# Worked Problems at an Arginine-Centred Binding Site

Target R40 is the most distinctive residue of this site: a long, positively charged side chain on a helix that otherwise offers the binder mostly small or greasy residues, target A33, L36 and L37. The target is a zinc finger DksA/TraR C4-type domain-containing protein from Pseudidiomarina. Around that helix lie target M66 and R67 on one side, and loop residues S30, L31, T32, Y73 and E80.

Target sequence: MVIDQLQSSRGSSLSLPIKKKHKDASMSESLTAQQLLRIRGKLEAIVADQPGTKHADSATAALQRMRSGEYGYCIECGDEISAARLAARPDVALCVDCQALKDEEDEDA

The binder is a 76-residue minibinder of three helices.

Starting design: PSPAELQRRAFNQMMLYNYDRAQKIDGGDDLLRQLRDLAAEFDNTPDSNQAALRRIFAELMAVAREVARRLRAQAQ

The two are predicted to dock like this:
């Protein structure tokens, strides 16, 4: 049966709403160049807006990791930190798993 | 790391390095726009299209040379 459709590409058919977001690769994604520029701007703003705070110190350290090519990797295990985690908290240095272990270690003491 | 990952890291480091330097150039907004455009173009180019990625790298190197030229002129 061939009522397959050559209409898959023509005209004003049903268009699913195509979300215009960054090119999702399906699995883990390394940070894109555009994401790095955005994150860099967020980190710079933290340093400028909150001088002398621990948050600014953490942001300064993150900027240094960017300059050395180490940003986006967990400083404990070396695994990539997810782009979503970095977009939400650009200054973090630990992946979720290492952060959870550190939090549990501090609680047990 | 894979060869594609090393290529992305090299691009990202060179792009960030020149972005930082271009921010110090008086009237350097054109260079900042060019760097942002190259970043978008690189991100939108699949790893399998190596001819396009090499062209984008060559364009980045041309921008990097102009950044360096302007900084030297500004320091004189």
């Amino acid at each position: 049966m061939v009522i397959d459709q050559l209409q898959s590409s023509r005209g004003s058919s049903l268009s699913l709403p195509i979300k215009k977001k960054h090119k999702d690769a399906s699995m883990s994604e390394s940070l894109t160049a555009q994401q790095l520029l955005r994150i860099r701007g967020k980190l710079e703003a933290i340093v400028a807006d909150q001088p002398g705070t621990k948050h600014a110190d953490s942001a300064t350290a993150a900027l240094q990791r960017m300059r050395s090519g180490e940003y986006g990797y967990c400083i404990e295990c070396g695994d990539e930190i997810s782009a979503a985690r970095l977009a939400a908290r650009p200054d973090v240095a630990l992946c979720v798993d290492c952060q959870a272990l550190k939090d549990e270690e501090d609680e047990d003491a | 790391p894979s060869p594609a990952e090393l290529q992305r890291r090299a691009f990202n480091q060179m792009m960030l390095y020149n972005y930082d330097r271009a921010q110090k150039i008086d009237g350097g907004d054109d260079l900042l726009r060019q760097l942002r455009d190259l970043a978008a173009e690189f991100d939108n180019t699949p790893d399998s299209n190596q001819a396009a990625l090499r062209r984008i790298f060559a364009e980045l190197m041309a921008v990097a040379r102009e950044v360096a030229r302007r900084l030297r002129a500004q320091a004189q």

Helix 1 of the binder supplies most of the starting interface. Binder D20 forms a salt bridge with target R40, and binder Q23 hydrogen-bonds to it. Binder F11, N12, M15, L16 and Y19 pack along target A33, L36 and L37, while binder R9 reaches target Y73. Binder E5 sits near target E80, a like charge. From helix 2, binder A39 and A40 pack on target A33 and Q34, and binder D43 hydrogen-bonds around target A33 and Q34. Helix 3 has no steady contact with the target.

Every verdict on binding below is a prediction that rests on a computed assessment of a modelled interface; the structures are modelled too, and nothing was measured.

Each variant starts from the running best, the most favorably predicted design so far.

## 1. Positions 15, 57 and 58

**Problem.** Three edits arrive together: M to I at position 15 in binder helix 1, and F to M at position 57 and A to E at position 58 in helix 3. How does the complex respond?

**Solution.** The variant is predicted to stabilize the complex, a plain gain, and all three edits carry forward. Binder M15 packed on target A33 and L37; I15 keeps only L37. Positions 57 and 58 touch nothing on the target before or after. Binder Q13 gains a hydrogen bond to the backbone of target M66, which may help, but the three edits cannot be separated.

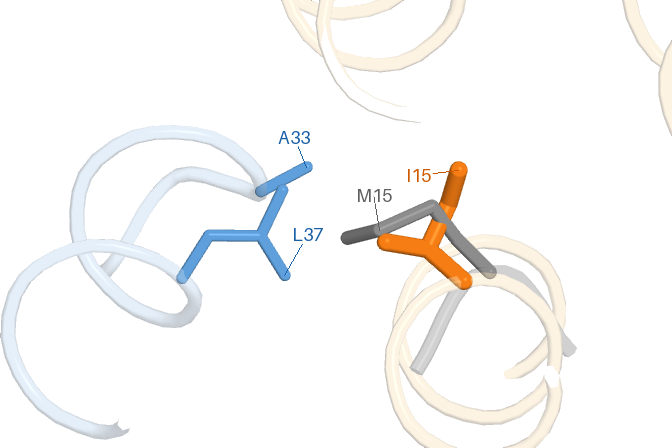
M to I at binder position 15, with the old side chain gray, the new one orange, and target A33 and L37 blue. Dashes in these pictures mark polar contacts in a single prediction; only those that persist from model to model count as bonds in the text.

## 2. Position 53

**Problem.** The edit is L to K at position 53, in binder helix 3, away from the target. Can swapping a greasy side chain for a charged one matter here?

**Solution.** Yes: this single edit is predicted to boost binding, again plainly, and K53 joins the running best. Neither L53 nor K53 has a steady target contact. The one recorded gain is elsewhere, a hydrogen bond from binder N12 to the backbone of target A33. How position 53 would bring that about is not something the contacts explain.

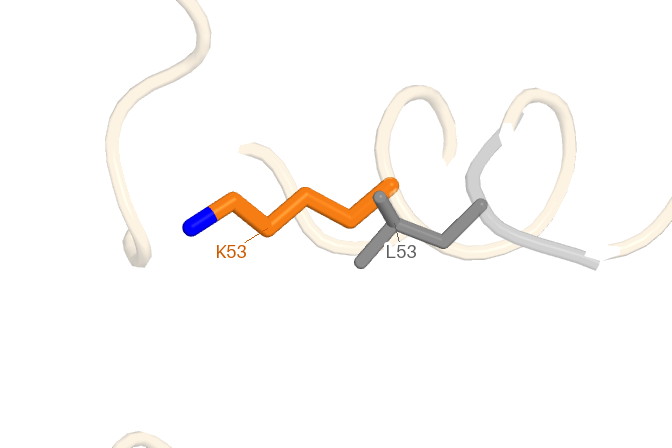
L to K at binder position 53, where no target residue is close enough to be drawn.

## 3. Position 20

**Problem.** The edit is D to E at position 20, in binder helix 1. The charge stays and the side chain grows longer. Is the exchange neutral?

**Solution.** Far from it: the variant is predicted to destabilize the complex severely, so D20 stays. In the running best, D20 forms salt bridges with target R40 and R67, though it also lies near the like charge of target E44. E20 keeps only the R67 bridge. Binder Q23 also loses its hydrogen bond to target R40, while the backbone of binder L16 gains one. The likely cost is weaker side-chain pairing with target R40.

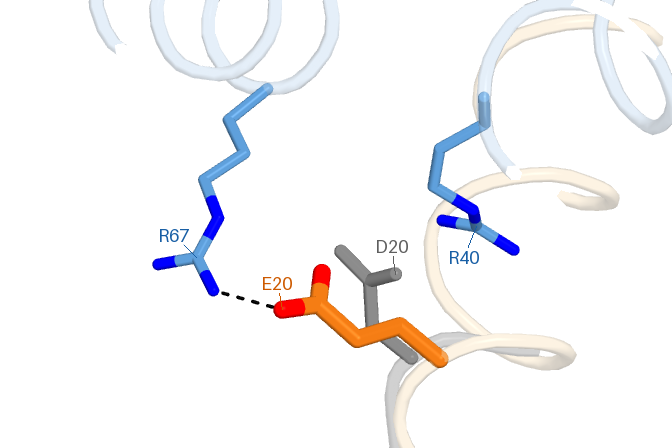
D to E at binder position 20, with target R40 and R67.

## 4. Positions 8 and 16

**Problem.** Two edits in binder helix 1: R to K at position 8, and L to K at position 16. One preserves a positive charge; the other introduces one. What follows?

**Solution.** Binding is predicted to diminish greatly, and neither edit is kept. Binder R8 hydrogen-bonded to target S30, and L16 packed on target L36 and M66. The model no longer places the binder with confidence, so the new contacts cannot be read. A charged K16 probably suits that greasy patch poorly, but the pair was not split.

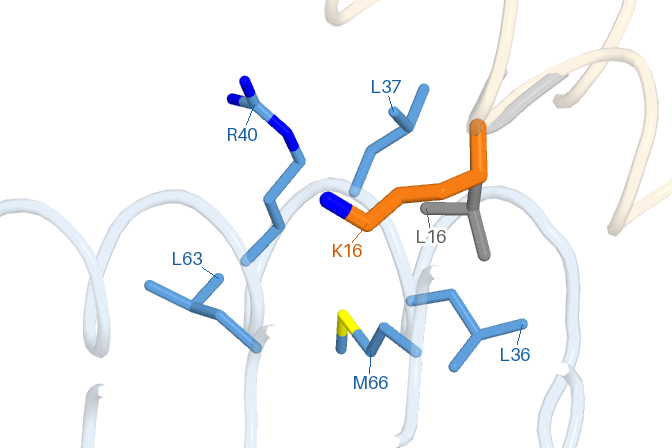
L to K at binder position 16, laid onto the earlier design's pose, with target L36, L37, R40, L63 and M66.

## 5. Positions 9, 12 and 39

**Problem.** The edits are R to V at position 9 and N to I at position 12, both in binder helix 1, and A to M at position 39 in helix 2. Does more greasy surface pay?

**Solution.** The variant is predicted to destabilize the complex by a wide margin, and the running best stands. Before, binder R9 hydrogen-bonded to target Y73, N12 hydrogen-bonded to the backbone of target L31 and A33 while packing on A33 and L36, and A39 packed on A33. The new pose is too uncertain to interpret. V9 and I12 have no side-chain hydrogen bonds to offer, a plausible part of the loss; no single edit can be blamed.

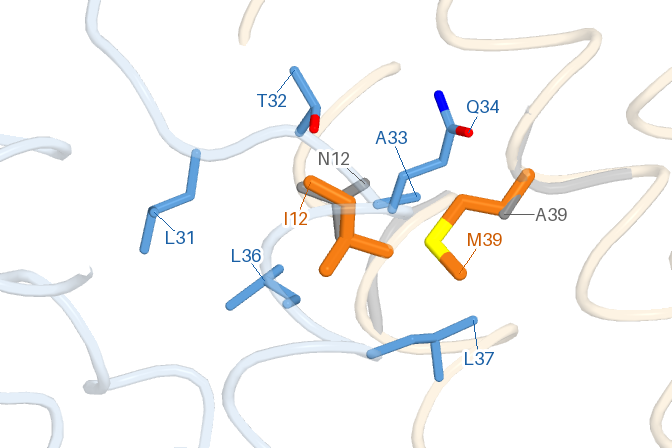
N to I at position 12 and A to M at position 39 of the binder, laid onto the earlier design's pose, with target L31, T32, A33, Q34, L36 and L37.

## 6. Positions 36 and 43

**Problem.** Two edits in binder helix 2: R to Q at position 36, and D to P at position 43. How much rests on them?

**Solution.** The pair is predicted to diminish binding sharply, and both edits are dropped. Binder D43 hydrogen-bonded to target T32 and Q34 and to the backbone of A33 and Q34; P43 only packs on T32. R36 had a marginal contact with target L37, and Q36 has one with Q34. The whole pose moves, costing binder Q23 its hydrogen bond to target R40 and A39 its packing on A33. The lost hydrogen bonds at position 43 are the likelier problem, though the edits came together.

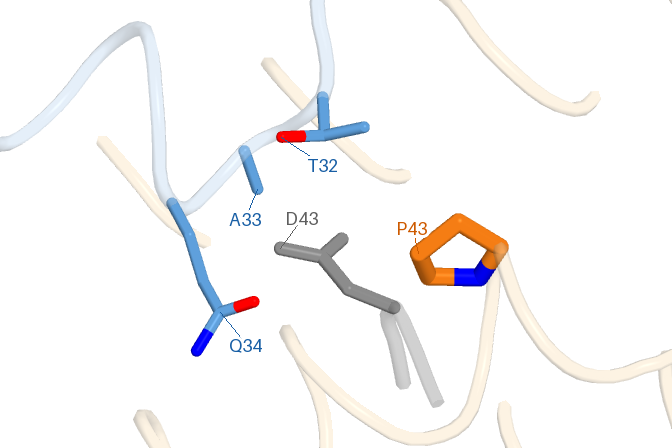
D to P at binder position 43, with target T32, A33 and Q34.

## 7. Position 20 again

**Problem.** The edit is D to P at position 20, within binder helix 1. What happens when the acid is replaced by a side chain with no charge?

**Solution.** This variant, too, is predicted to destabilize the complex heavily; D20 remains. Its salt bridges with target R40 and R67 disappear, and P20 merely packs on R40. Binder N12 also loses its hydrogen bonds to the backbone of target L31 and A33. Losing the negative charge beside two arginines probably contributes.

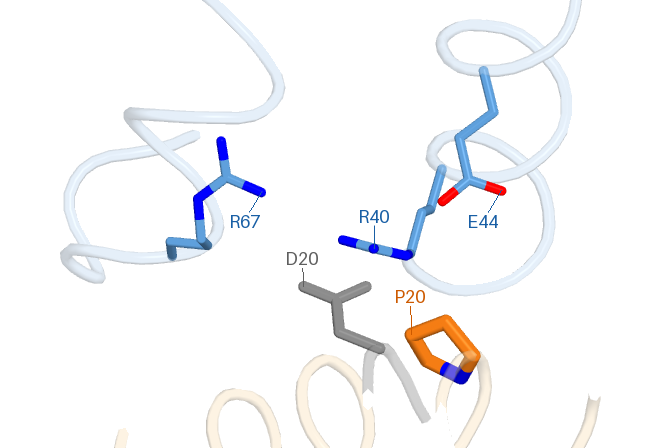
D to P at binder position 20, with target R40, E44 and R67.

## 8. Positions 11 and 20

**Problem.** Two edits in binder helix 1: F to R at position 11, and D to N at position 20. Can polarity stand in for an aromatic ring, and an amide for an acid?

**Solution.** Binding is predicted to fall far below the running best, which is unchanged. Binder F11 packed on target A33; R11 has no steady contact. N20 retains a hydrogen bond to target R40 but, being neutral, forms no salt bridge with R40 or R67. Either loss could matter, and the variant does not tell them apart.

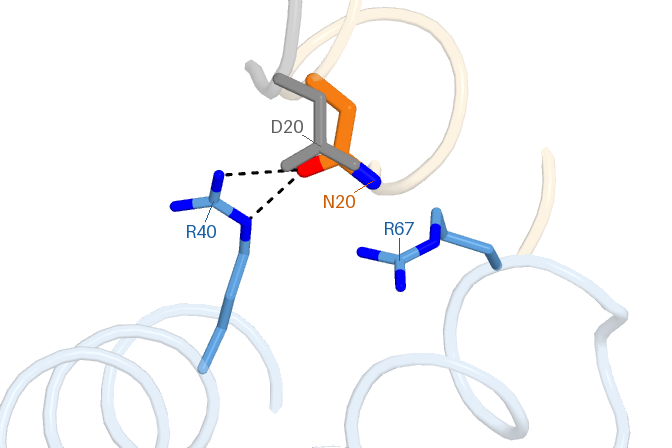
D to N at binder position 20, with target R40 and R67.

## 9. Positions 8, 16 and 43

**Problem.** The edits are R to K at position 8 and L to P at position 16 in binder helix 1, with D to R at position 43 in helix 2. Does the interface tolerate all three?

**Solution.** It is predicted to be strongly destabilized, and none of the edits is adopted. The running best has binder R8 bonded to target S30, L16 packed on L36 and M66, and D43 hydrogen-bonded around T32, A33 and Q34. The variant yields no trustworthy placement, so its own contacts stay unknown. Swapping the acid at position 43 for a larger, positive side chain may be one cause among three candidates.

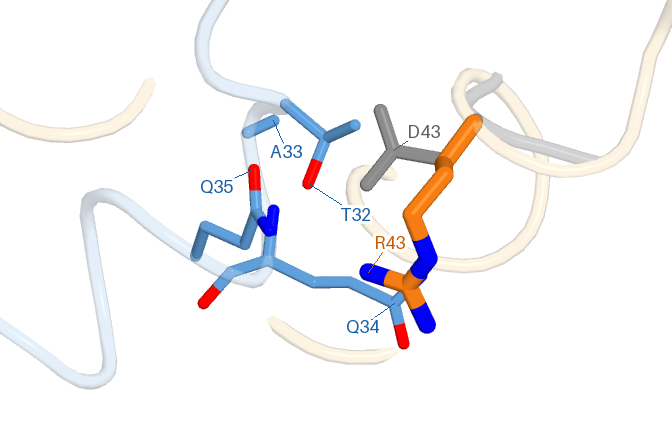
D to R at binder position 43, laid onto the earlier design's pose, with target T32, A33, Q34 and Q35.

## 10. Positions 36 and 59

**Problem.** The edits are R to Q at position 36 in binder helix 2 and E to K at position 59 in helix 3. One positive charge goes and another appears. Does it register?

**Solution.** It does: the variant is predicted to boost binding, a plain improvement, and both edits enter the running best. Position 36 has only a marginal contact with target L37 before and after, and position 59 has no steady contact at all. The contacts therefore leave the gain unexplained. Q36 is evidently tolerated in this pairing, which shifts suspicion in Problem 6 towards P43 without proving it.

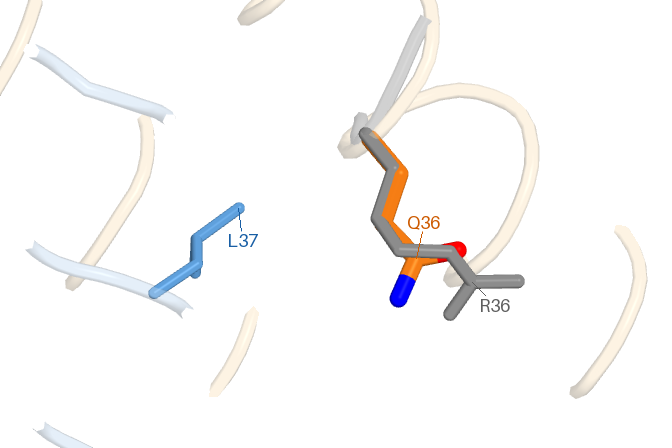
R to Q at binder position 36, with target L37.

## 11. Positions 9 and 40

**Problem.** The edits are R to E at position 9 in binder helix 1 and A to Q at position 40 in helix 2. What does reversing a charge and enlarging a small residue do?

**Solution.** The variant is predicted to diminish binding drastically, so R9 and A40 stay. Binder R9 hydrogen-bonded to and packed on target Y73; the shorter E9 makes only slight contact. Q40 still packs on target Q34, as A40 did. The pose shifts, and binder R8 loses its hydrogen bond to target S30, even as E5 moves away from the like charge of E80. Weaker engagement of target Y73 is a reasonable suspect, not an isolated cause.

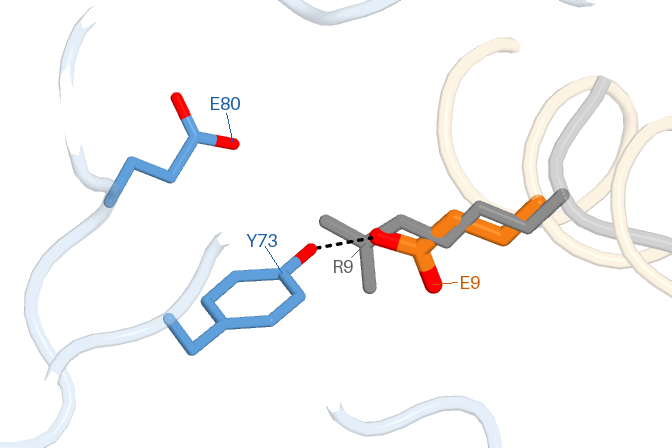
R to E at binder position 9, with target Y73 and E80.

## 12. Positions 20, 56 and 65

**Problem.** D to E at position 20 in binder helix 1 returns, now with I to A at position 56 and R to A at position 65 in helix 3. Does the new setting change the answer?

**Solution.** Here the variant is predicted to stabilize the complex, plainly so, and all three edits carry forward. Binder D20 had a salt bridge with target R40 and lay near E44. E20 packs on target R40 and R67 and forms a salt bridge with R67. Binder E5 gains a hydrogen bond to target S30, while Y19 loses its packing on R40. Positions 56 and 65 have no steady target contact. Unlike in Problem 3, binder Q23 keeps its hydrogen bond to target R40, which may help E20 fit, but the contributions cannot be separated.

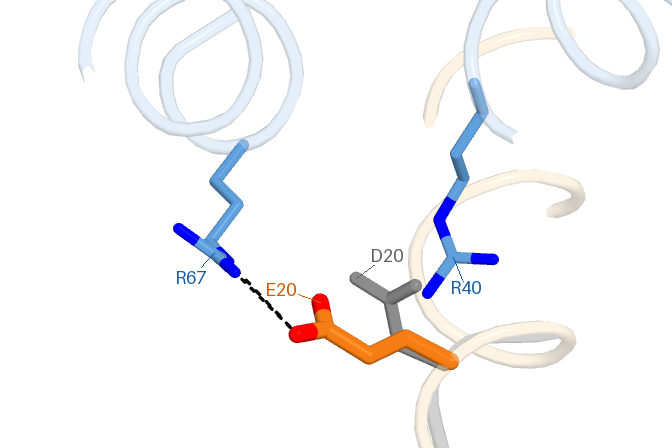
D to E at binder position 20, with the old binder laid onto the new pose and target R40 and R67 shown.

## 13. Positions 14, 15 and 16

**Problem.** Three neighbours in binder helix 1 change: M to A at position 14, I to P at position 15, and L to F at position 16. Can the helix absorb this?

**Solution.** The variant is predicted to destabilize the complex by a large margin, and the running best holds. Binder I15 packed on target L37 and L16 on L36 and M66, while M14 had no steady contact. The model gives no reliable new pose to compare. Proline generally fits poorly inside a helix, so P15 is a plausible culprit, though F16 and A14 came with it.

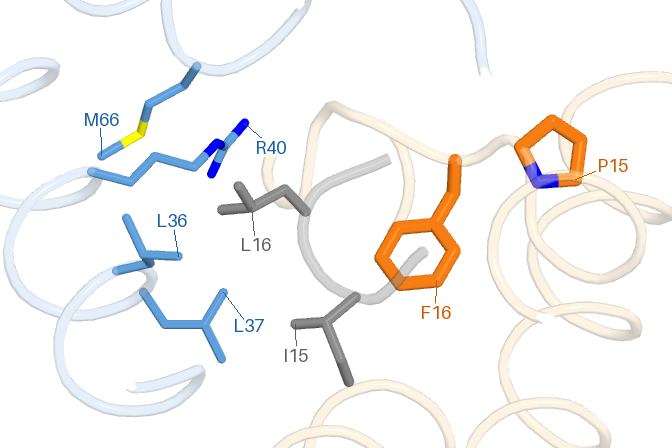
L to F at position 16 and I to P at position 15 of the binder, laid onto the earlier design's pose, with target L36, L37, R40 and M66.

## 14. Positions 11, 16 and 23

**Problem.** The edits, all in binder helix 1, are F to D at position 11, L to M at position 16, and Q to E at position 23. Is an extra acid near target R40 worth having?

**Solution.** Not in this company: binding is predicted to drop steeply, and nothing is kept. E23 does turn a hydrogen bond with target R40 into a salt bridge, and M16 packs on target L36, L37 and R40, though no longer on M66. But D11 loses the packing of F11 on target A33, and binder N12 loses its hydrogen bonds to the backbone of L31 and A33. A small charged group is probably a poor substitute for an aromatic ring against A33.

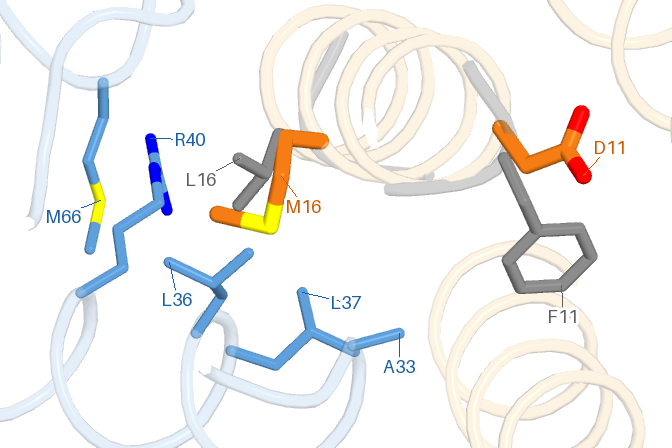
L to M at position 16 and F to D at position 11 of the binder, with target A33, L36, L37, R40 and M66.

## 15. Positions 16 and 39

**Problem.** The edits are L to I at position 16 in binder helix 1 and A to P at position 39 in helix 2. Both new side chains are nonpolar. Is that similarity enough?

**Solution.** No; the variant is predicted to destabilize the complex greatly, and both edits are set aside. Locally little seems lost: I16 packs on target L36, L37 and M66, and P39 still packs on A33 and Q34. Elsewhere, binder E5 loses its hydrogen bond to target S30, N12 its bond to the backbone of A33, and Q13 its bond to the backbone of M66. Those losses may account for the result, but which edit causes them is unclear.

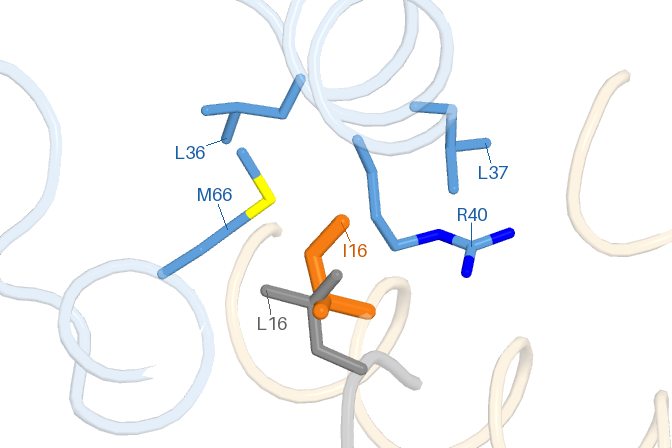
L to I at binder position 16, with target L36, L37, R40 and M66.

## 16. Positions 11, 23 and 43

**Problem.** The edits are F to V at position 11 and Q to D at position 23 in binder helix 1, and D to S at position 43 in helix 2. All three new side chains are smaller. What is the price?

**Solution.** The variant is predicted to diminish binding, plainly rather than drastically, and the running best stays. V11 has no steady contact where F11 packed on target A33. D23 gains a salt bridge with target R40 but sits near the like charge of E44. S43 packs on target T32 and makes none of the hydrogen bonds D43 made. Shorter reach at positions 11 and 43 is a likely factor; the shares remain unknown.

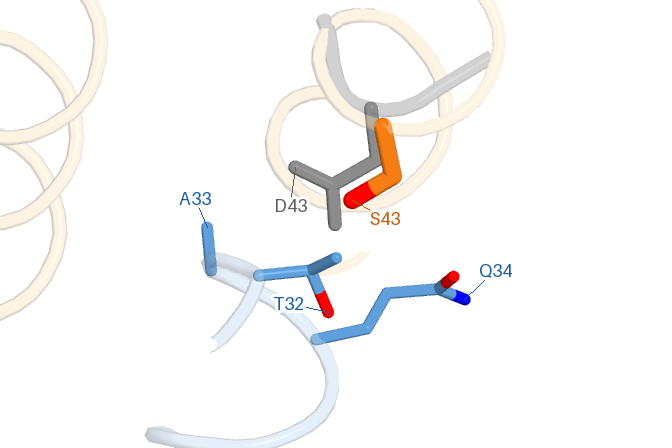
D to S at binder position 43, with target T32, A33 and Q34.

## The final design

The overall best is the variant from Problem 12, predicted to bind far better than the starting design.

Final design: PSPAELQRRAFNQMILYNYERAQKIDGGDDLLRQLQDLAAEFDNTPDSNQAAKRRAMEKLMAVAAEVARRLRAQAQ

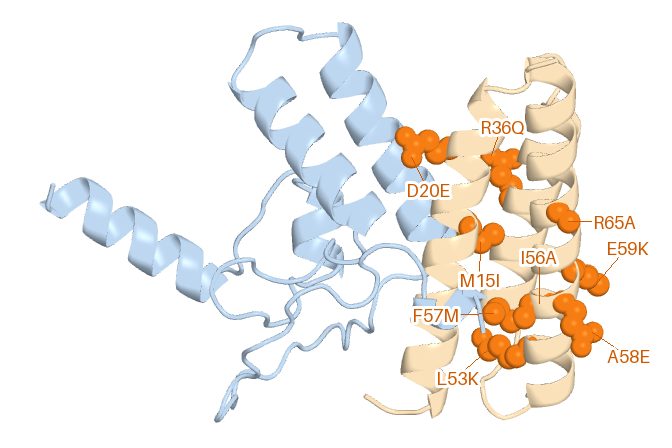
The whole final complex, with the target pale blue, the binder pale orange, and side chains that differ from the start shown as orange spheres.

## What this target wants from a binder

The predictions favor a binder whose first helix meets target A33, L36, L37 and M66 with fitted nonpolar side chains. Position 11 wants an aromatic: R, D and V all lose target A33, always in losing variants with other edits. Position 16 favors L; K, P, F, M and I all appear in losing variants, though never alone. At position 15, I is accepted and P is suspect.

Near target R40 and R67, position 20 wants an acid. P fails alone and N fails in company, while E fails in one setting and succeeds in another, so its context matters. Q at position 23 is the safer choice, since the salt bridges of E and D did not rescue their variants.

Polar contacts finish the site. The predictions favor R at position 9 for target Y73, N at position 12 for the backbone of L31 and A33, and D at position 43 for T32, A33 and Q34. P, R and S at position 43 all accompany losses. Small A at positions 39 and 40 is worth keeping, on thinner evidence.

Helix 3, away from the target, can still shift the prediction: K at position 53 helps on its own, for reasons the contacts do not show. Above all, avoid trading a side chain that both fits and hydrogen-bonds for one that merely resembles it.